# Shaping a nanobody against Immunity protein 50

The starting design is a 123-residue nanobody set against strands and loops of Immunity protein 50 from Gammaproteobacteria.

Target: MNWNDLDGSVLFNKVFSRPIKISEIDIFDIKIDREGSTVIISFDLIDEIPDQPPTKWMKGYNRCRCGINCGGVSQMKIEGVSPSMPAKININKHGSHVEVSISGDAINMYLQCFHVQMMGPSVYISN

Starting binder: QVQLVETGGGLVQPGGSLRLSCTASGFTFRFSRMYWVRQAPGKGLEWLSEIRSVSGETSYADSVKGRFTISRDNAKNTLYLQMNSLQPDDTAVYFCAKGNPRGGSGLEGLDYWGQGTQVTVSS

Co-folded model of the target and the binder:
């Protein structure tokens, strides 16, 4: 499954010339919104940056920030936290729900939700 | 500056084994996709294998699947290729390569290469 296949991936599909496999991320933050049963995970893609930038984007970027909005969360497990959270990610769609699994040396995370929507991408420079 | 240095090539008999190493510097090895490619005499470049940095996921060309194993040691900035059941048509210069984060498929997705190490399979 590719990031390109998620709902909300229109901009993602425009700024990458090829499909980008859902595989590995560097987690930046995790936000839990209890009112909507929503979890938002923000991360950088590992070793992937846009090759078809819009004209308005800054030049010289070397990072790509994305996110997933997990809606209708019915189960959540999170273990670990660290200033650096590189991890493997899997998103598995079942008929009526979606499972999100994240595993890394510093974090392990599991979500069961109704829907996952892509957020971003955006770009920045990290020195 | 990016540097990739291959070692471990040599002369081996058919059916033999060889382990190649590639030491890396000048970039964040532990976040980079790494590759092995080869060039046989009089032939073009052949993509052989990829290994992802964090997930550790590997892939292989059909010509080497089951015989070759790519691996990495992120603490040592080193990439490996274990080659078993070598045959004369495996004779080539073997290159270590770094993926380009801006992408590309196959060989076009590679931005830095080593100088290569010669592997010769002959009886």
């Amino acid at each position: 499954m590719n990031w390109n296949d998620l709902d909300g991936s229109v901009l993602f599909n425009k700024v990458f010339s090829r499909p980008i496999k859902i595989s590995e991320i560097d987690i930046f933050d995790i936000k839990i919104d209890r009112e909507g049963s929503t979890v938002i995970i923000s991360f950088d893609l590992i070793d992937e940056i846009p090759d078809q930038p819009p004209t308005k984007w800054m030049k010289g970027y070397n990072r790509c920030r994305c996110g997933i909005n997990c809606g209708g969360v019915s189960q959540m497990k999170i273990e670990g936290v660290s200033p650096s959270m590189p991890a493997k990610i899997n998103i598995n769609k079942h008929g009526s729900h979606v499972e999100v699994s994240i595993s890394g040396d510093a974090i392990n995370m599991y979500l069961q939700c109704f829907h996952v929507q892509m957020m971003g991408p955006s770009v920045y420079i990290s020195n | 500056q990016v540097q990739l240095v291959e070692t471990g090539g040599g002369l081996v008999q058919p059916g033999g084994s060889l382990r190649l190493s590639c030491t890396a510097s000048g970039f964040t090895f532990r976040f980079s996709r790494m590759y092995w490619v080869r060039q046989a005499p009089g032939k073009g470049l052949e993509w052989l294998s990829e290994i992802r940095s964090v997930s550790g996921e590997t892939s292989y060309a059909d010509s080497v699947k089951g015989r070759f194993t790519i691996s990495r040691d992120n603490a040592k900035n080193t990439l490996y290729l274990q080659m078993n059941s070598l045959q004369p048509d495996d004779t080539a210069v073997y290159f270590c390569a770094k993926g380009n984060p801006r992408g590309g498929s196959g060989l076009e997705g590679l931005d830095y290469w080593g100088q290569g190490t010669q592997v010769t399979v002959s009886s």

The binder's CDR2 loop meets target E24, while CDR1 and CDR3 converge on a target loop carrying I46, D47, E48 and I49. Numbering is sequential along each chain. Every structure and outcome here is computed, not measured.

## 1. Positions 33 and 102

Problem: Binder R33 forms salt bridges with target D47 and E48, and binder R102 rests on target I49 and Y61. How would R to M at position 33 and R to I at position 102 fare?

Solution: Likely worse than the start, with no reliable pose. Losing charge and side-chain hydrogen bonds at either site could be responsible.

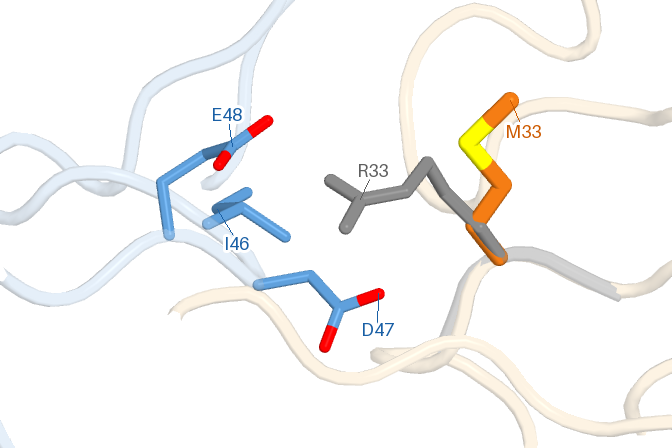
R to M at position 33, overlaid near target I46, D47 and E48 (old side chain gray, new orange, target blue). In every panel, a dashed line is a polar contact in that particular model; the discussion ignores those that don't recur across predictions.

## 2. Positions 54 and 101

Problem: Binder V54 nestles against target E24, I46, P86 and A87, and binder P101 against target D47 and I49. Do V to K at position 54 and P to Y at position 101 leave predicted affinity intact?

Solution: No, it drops, and the pose is uncertain. Either larger side chain may crowd a snug site.

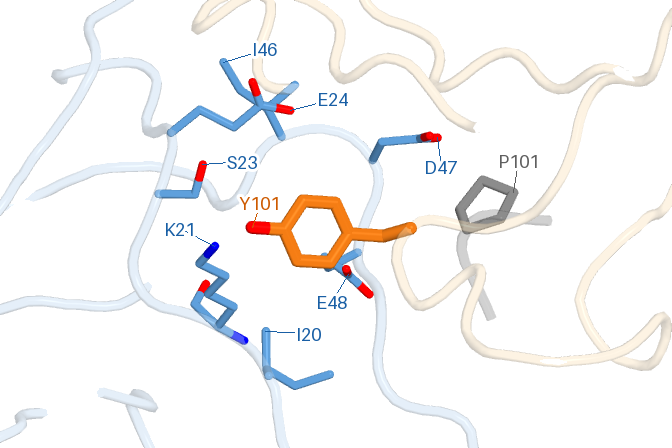
P to Y at position 101, overlaid with target E24, D47 and E48.

## 3. Position 33

Problem: Binder R33 pairs with target D47 and E48. Weaker or stronger: R to Y at position 33?

Solution: Predicted weaker, without a dependable pose. A neutral ring probably cannot replace a positive charge beside two acids.

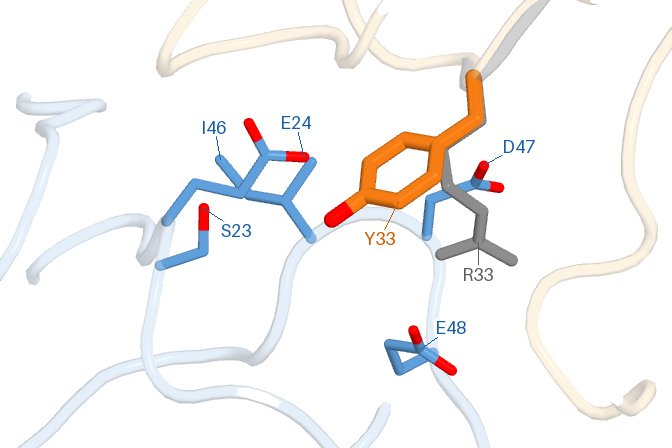
R to Y at position 33, overlaid near target D47 and E48.

## 4. Position 56

Problem: Binder G56 makes no lasting target contact. How does predicted affinity change with G to L at position 56?

Solution: It rises, and this variant becomes the parent sequence. Leucine makes no lasting contact either, but binder R52 now leans on target E24. Replacing flexible glycine may steady CDR2.

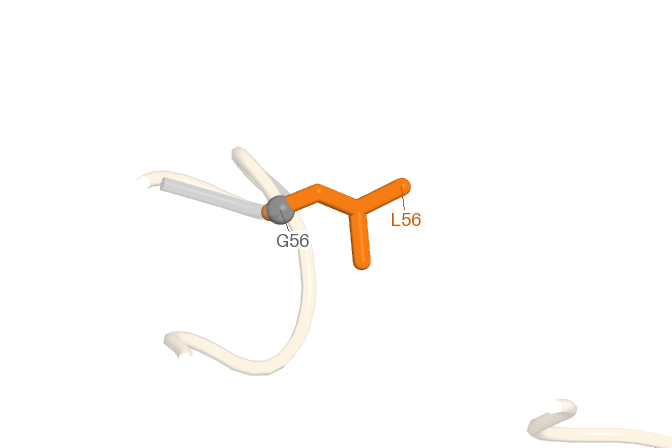
G to L at position 56, with no target residue nearby.

## 5. Positions 54 and 55

Problem: Binder V54 and S55 hydrogen-bond to target E24 through their backbones and touch target P86 and K88, respectively. Do V to H at position 54 and S to D at position 55 reduce the predicted hold?

Solution: Yes, greatly, and no clear pose emerges. Histidine may fit poorly, or aspartate may repel target E24.

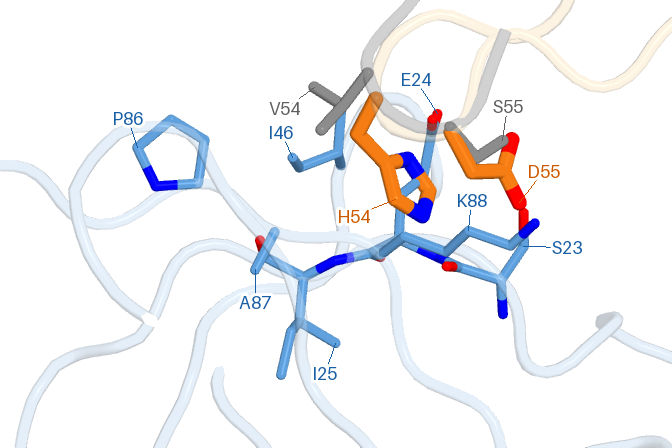
V to H at position 54 and S to D at position 55, overlaid near target E24, P86 and K88.

## 6. Positions 101 and 102

Problem: Binder P101 and R102 both lie against target I49, and the arginine bonds to target Y61's backbone. How would P to D at position 101 and R to G at position 102 fare?

Solution: Likely far worse, with no trustworthy pose. The pair plausibly loosens CDR3 and makes it more negative beside an acidic loop.

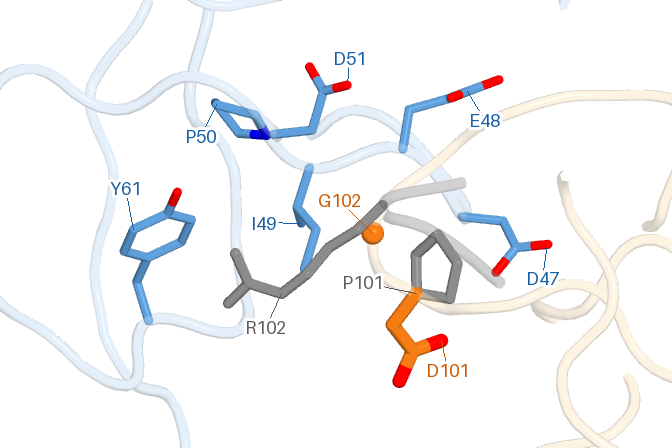
P to D at position 101 and R to G at position 102, overlaid near target D47, I49 and Y61.

## 7. Positions 99 and 108

Problem: Neither binder G99 nor E108 consistently touches the target. Do G to R at position 99 and E to S at position 108 leave predicted affinity intact?

Solution: Predicted affinity actually increases, and both join the parent sequence. Binder R99 forms salt bridges with target D47 and E48 and bonds to the D47 backbone, taking over some contacts from binder R33. Binder S108 stays clear, so the arginine seems the likelier contributor, though this variant cannot separate them.

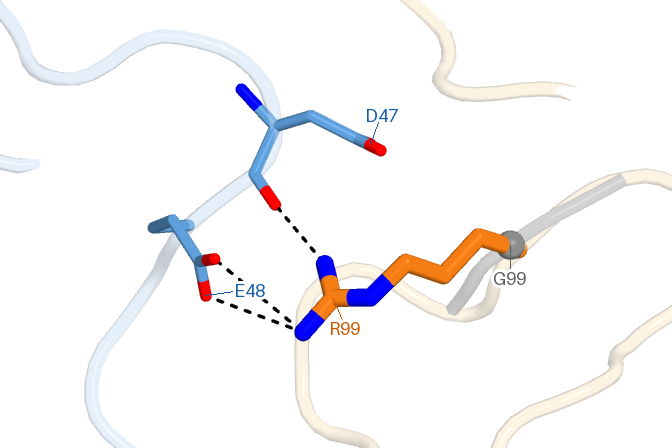
G to R at position 99, beside target D47 and E48.

## 8. Positions 31 and 101

Problem: Binder F31 covers target I46 and P86, while binder P101 shares a backbone hydrogen bond with target I49. Weaker or stronger: F to P at position 31 with P to S at position 101?

Solution: Predicted much weaker, with the pose unresolved. Both replacements probably sacrifice nonpolar contact and could reshape their loops.

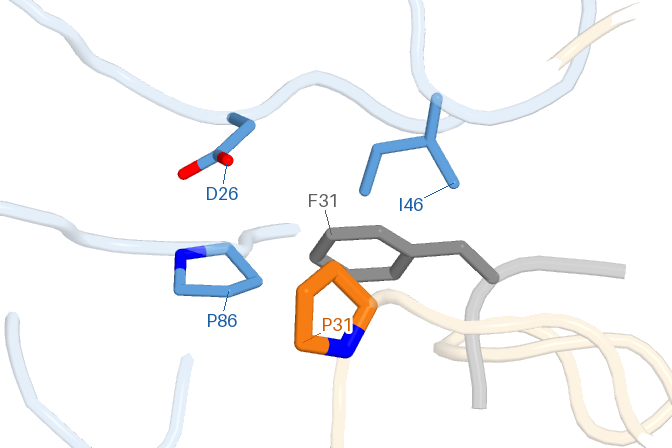
F to P at position 31, near target D26, I46 and P86.

## 9. Positions 52 and 111

Problem: Binder R52 rests on target S23 and E24, while binder D111 has no stable contact. How does predicted affinity respond to R to Q at position 52 and D to E at position 111?

Solution: It rises, and both enter the parent sequence. Glutamine only grazes those target residues, and glutamate stays clear. Binder R33 regains its bonds to target D47 and binder S53 adds one to target E24, though binder V54 and E57 lose contacts. Neighbouring residues may settle better, but neither replacement can be credited alone.

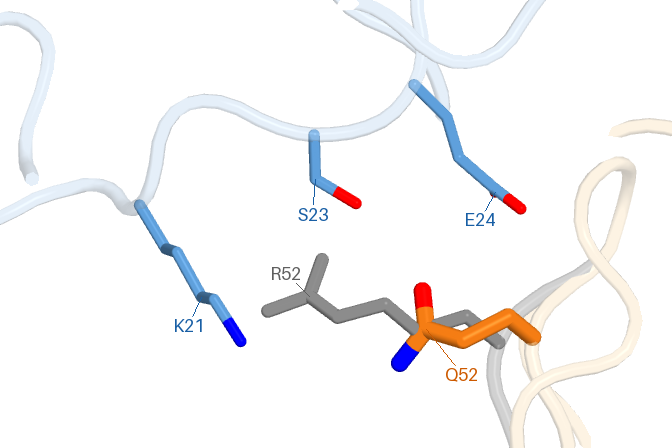
R to Q at position 52, near target K21, S23 and E24.

## 10. Positions 56 and 101

Problem: Binder L56 brushes target E24, and binder P101 sits against target D47 and I49. Do L to K at position 56 and P to M at position 101 reduce the predicted hold?

Solution: Yes, sharply. Lysine still brushes target E24, and methionine keeps the packing but loses the backbone bond to target I49. Proline's rigidity may align that bond, although losing leucine could also matter.

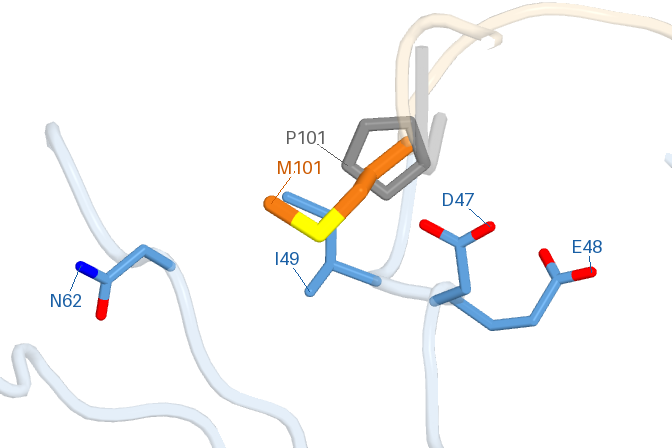
P to M at position 101, near target D47, E48 and I49.

## 11. Position 54

Problem: Binder V54 fits against target E24, P86 and A87. How would V to Y at position 54 fare?

Solution: Likely worse than the parent sequence. Tyrosine reaches target G104 and hydrogen-bonds to target D105, but binder F31 loses contact with target P86. The ring's bulk may disturb packing worth more than its new bonds.

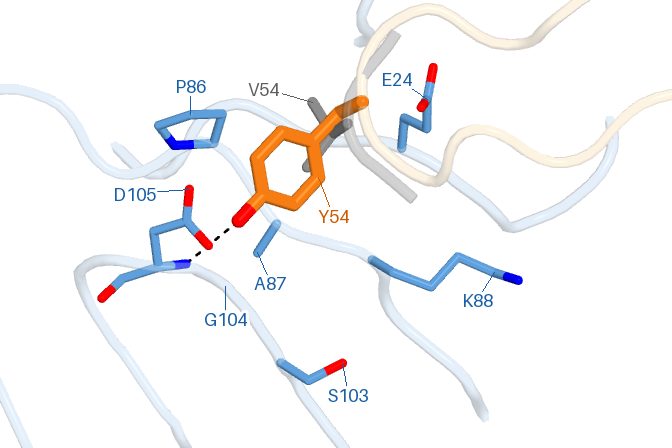
V to Y at position 54, near target E24, P86 and D105.

## 12. Positions 55 and 101

Problem: Binder S55 hydrogen-bonds to target E24, and binder P101 to target I49. Does predicted affinity survive S to Y at position 55 and P to H at position 101?

Solution: No, it drops steeply, leaving no convincing pose. Aromatic rings may be too large for either site.

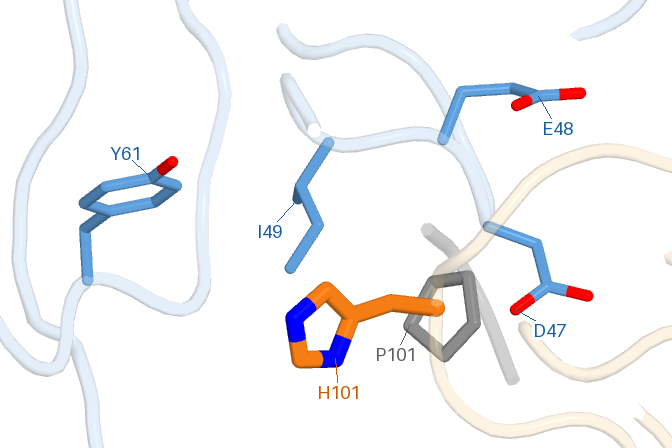
P to H at position 101, overlaid near target D47, I49 and Y61.

## 13. Position 55

Problem: Binder S55 touches target K88 and bonds to target E24 through both backbone and hydroxyl. Weaker or stronger: S to W at position 55?

Solution: Predicted far weaker. Tryptophan touches target K88 and S103 and keeps the backbone bond, but the hydroxyl bond disappears, and binder R33 and R102 each lose a hydrogen bond. A small polar side chain apparently fits better.

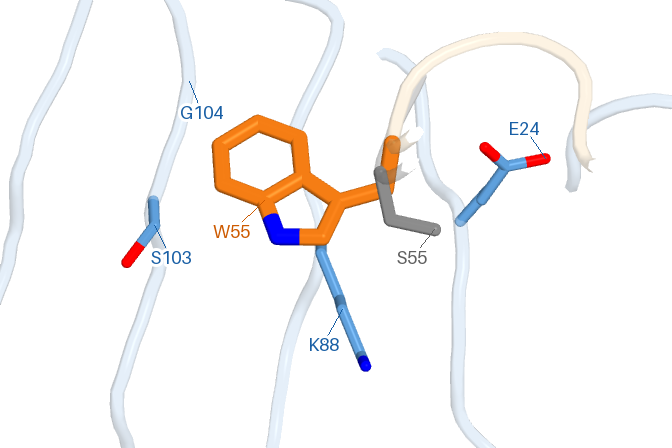
S to W at position 55, near target E24, K88 and S103.

## 14. Position 99

Problem: Binder R99 pairs with target D47 and E48 but lies near the like-charged target R18. What happens to predicted affinity with R to G at position 99?

Solution: It falls heavily, and the pose becomes uncertain. This reversal isolates the arginine, whose salt bridges seem to outweigh any repulsion.

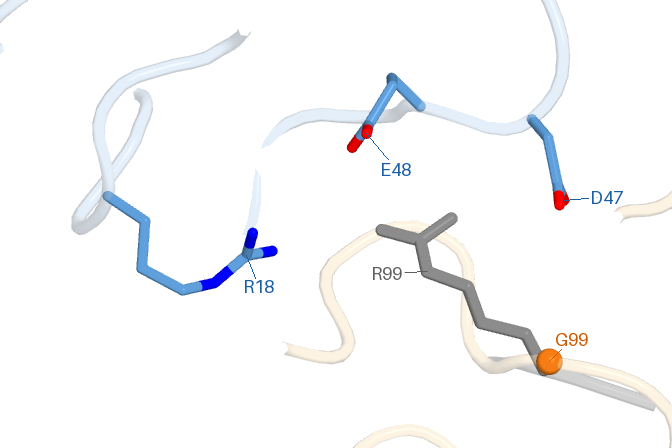
R to G at position 99, overlaid near target R18, D47 and E48.

## 15. Positions 52 and 99

Problem: Binder Q52 skims target S23 and E24, while binder R99 engages target D47 and E48. Do Q to R at position 52 and R to G at position 99 loosen the predicted hold?

Solution: Yes, it is reduced. Glycine loses those salt bridges, while binder R52 presses on target S23 and E24 again. The setback is milder than with glycine alone, suggesting that the value of binder R52 depends on context.

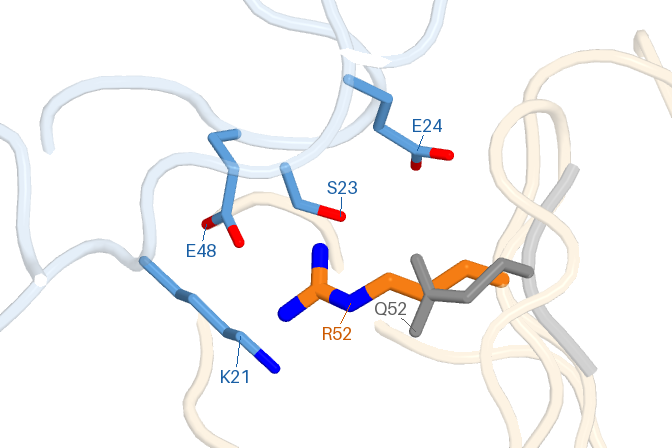
Q to R at position 52, near target S23, E24 and E48.

## 16. Positions 52 and 102

Problem: Binder Q52 lightly meets target S23 and E24, and binder R102 contacts target R18, I49, D51 and Y61. How would Q to H at position 52 and R to F at position 102 fare?

Solution: Likely far worse, with no settled pose. Phenylalanine cannot reproduce arginine's bond to the target Y61 backbone, though histidine may share the blame.

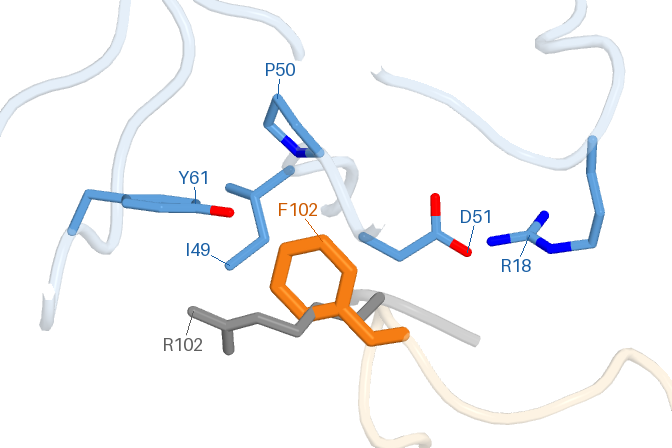
R to F at position 102, overlaid near target I49, D51 and Y61.

## 17. Position 103

Problem: Binder G103 hydrogen-bonds to target R18 through its backbone. Does G to Y at position 103 leave predicted affinity intact?

Solution: Yes, it is about the same, and the parent sequence keeps glycine. The bond persists, presumably because it needs no side chain, although binder R33 and R102 lose some bonds.

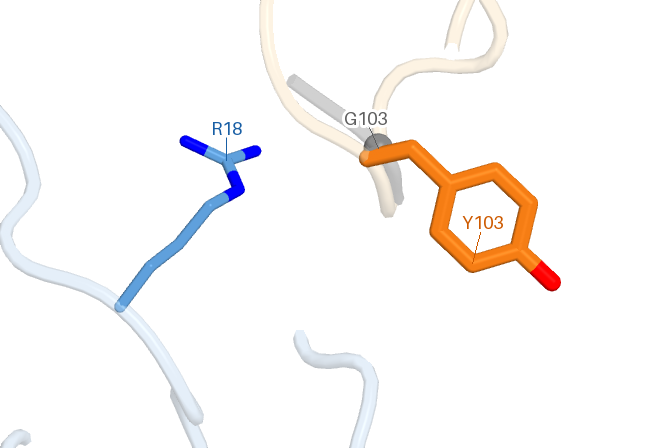
G to Y at position 103, beside target R18.

## 18. Position 99

Problem: Binder R99 bridges target D47 and E48. Weaker or stronger: R to K at position 99?

Solution: Predicted weaker. Lysine still touches target D47 and bonds to its backbone, but forms a salt bridge only with target E48. Arginine's broad guanidinium group probably spans both acids better.

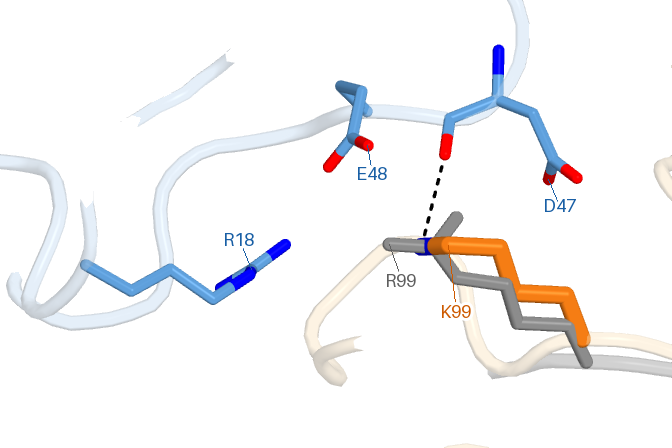
R to K at position 99, near target R18, D47 and E48.

## What this target wants

The best design is variant 9: QVQLVETGGGLVQPGGSLRLSCTASGFTFRFSRMYWVRQAPGKGLEWLSEIQSVSLETSYADSVKGRFTISRDNAKNTLYLQMNSLQPDDTAVYFCAKRNPRGGSGLSGLEYWGQGTQVTVSS

It carries L56, R99, S108, Q52 and E111 and is predicted to be far better than the start, with moderate confidence in its interface.

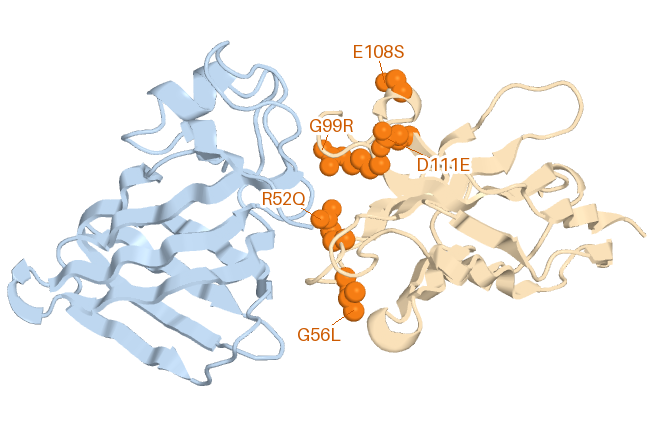
The final complex, with the target pale blue, the binder pale orange and side chains changed from the start as orange spheres.

The predictions favor arginines at binder positions 33 and 99, facing target D47 and E48. Around target E24, they favor compact binder residues: nonpolar V54 and hydroxyl-bearing S55, with L56 apparently helping indirectly. Aromatic F31, rigid P101 and hydrogen-bonding R102 on the binder also look worth keeping, although they are only ever replaced in paired edits.

Avoid large rings at binder positions 54 and 55, even when they add contacts, and avoid removing positive charge opposite the target's acidic loop. At binder position 99, even lysine is predicted to fall short.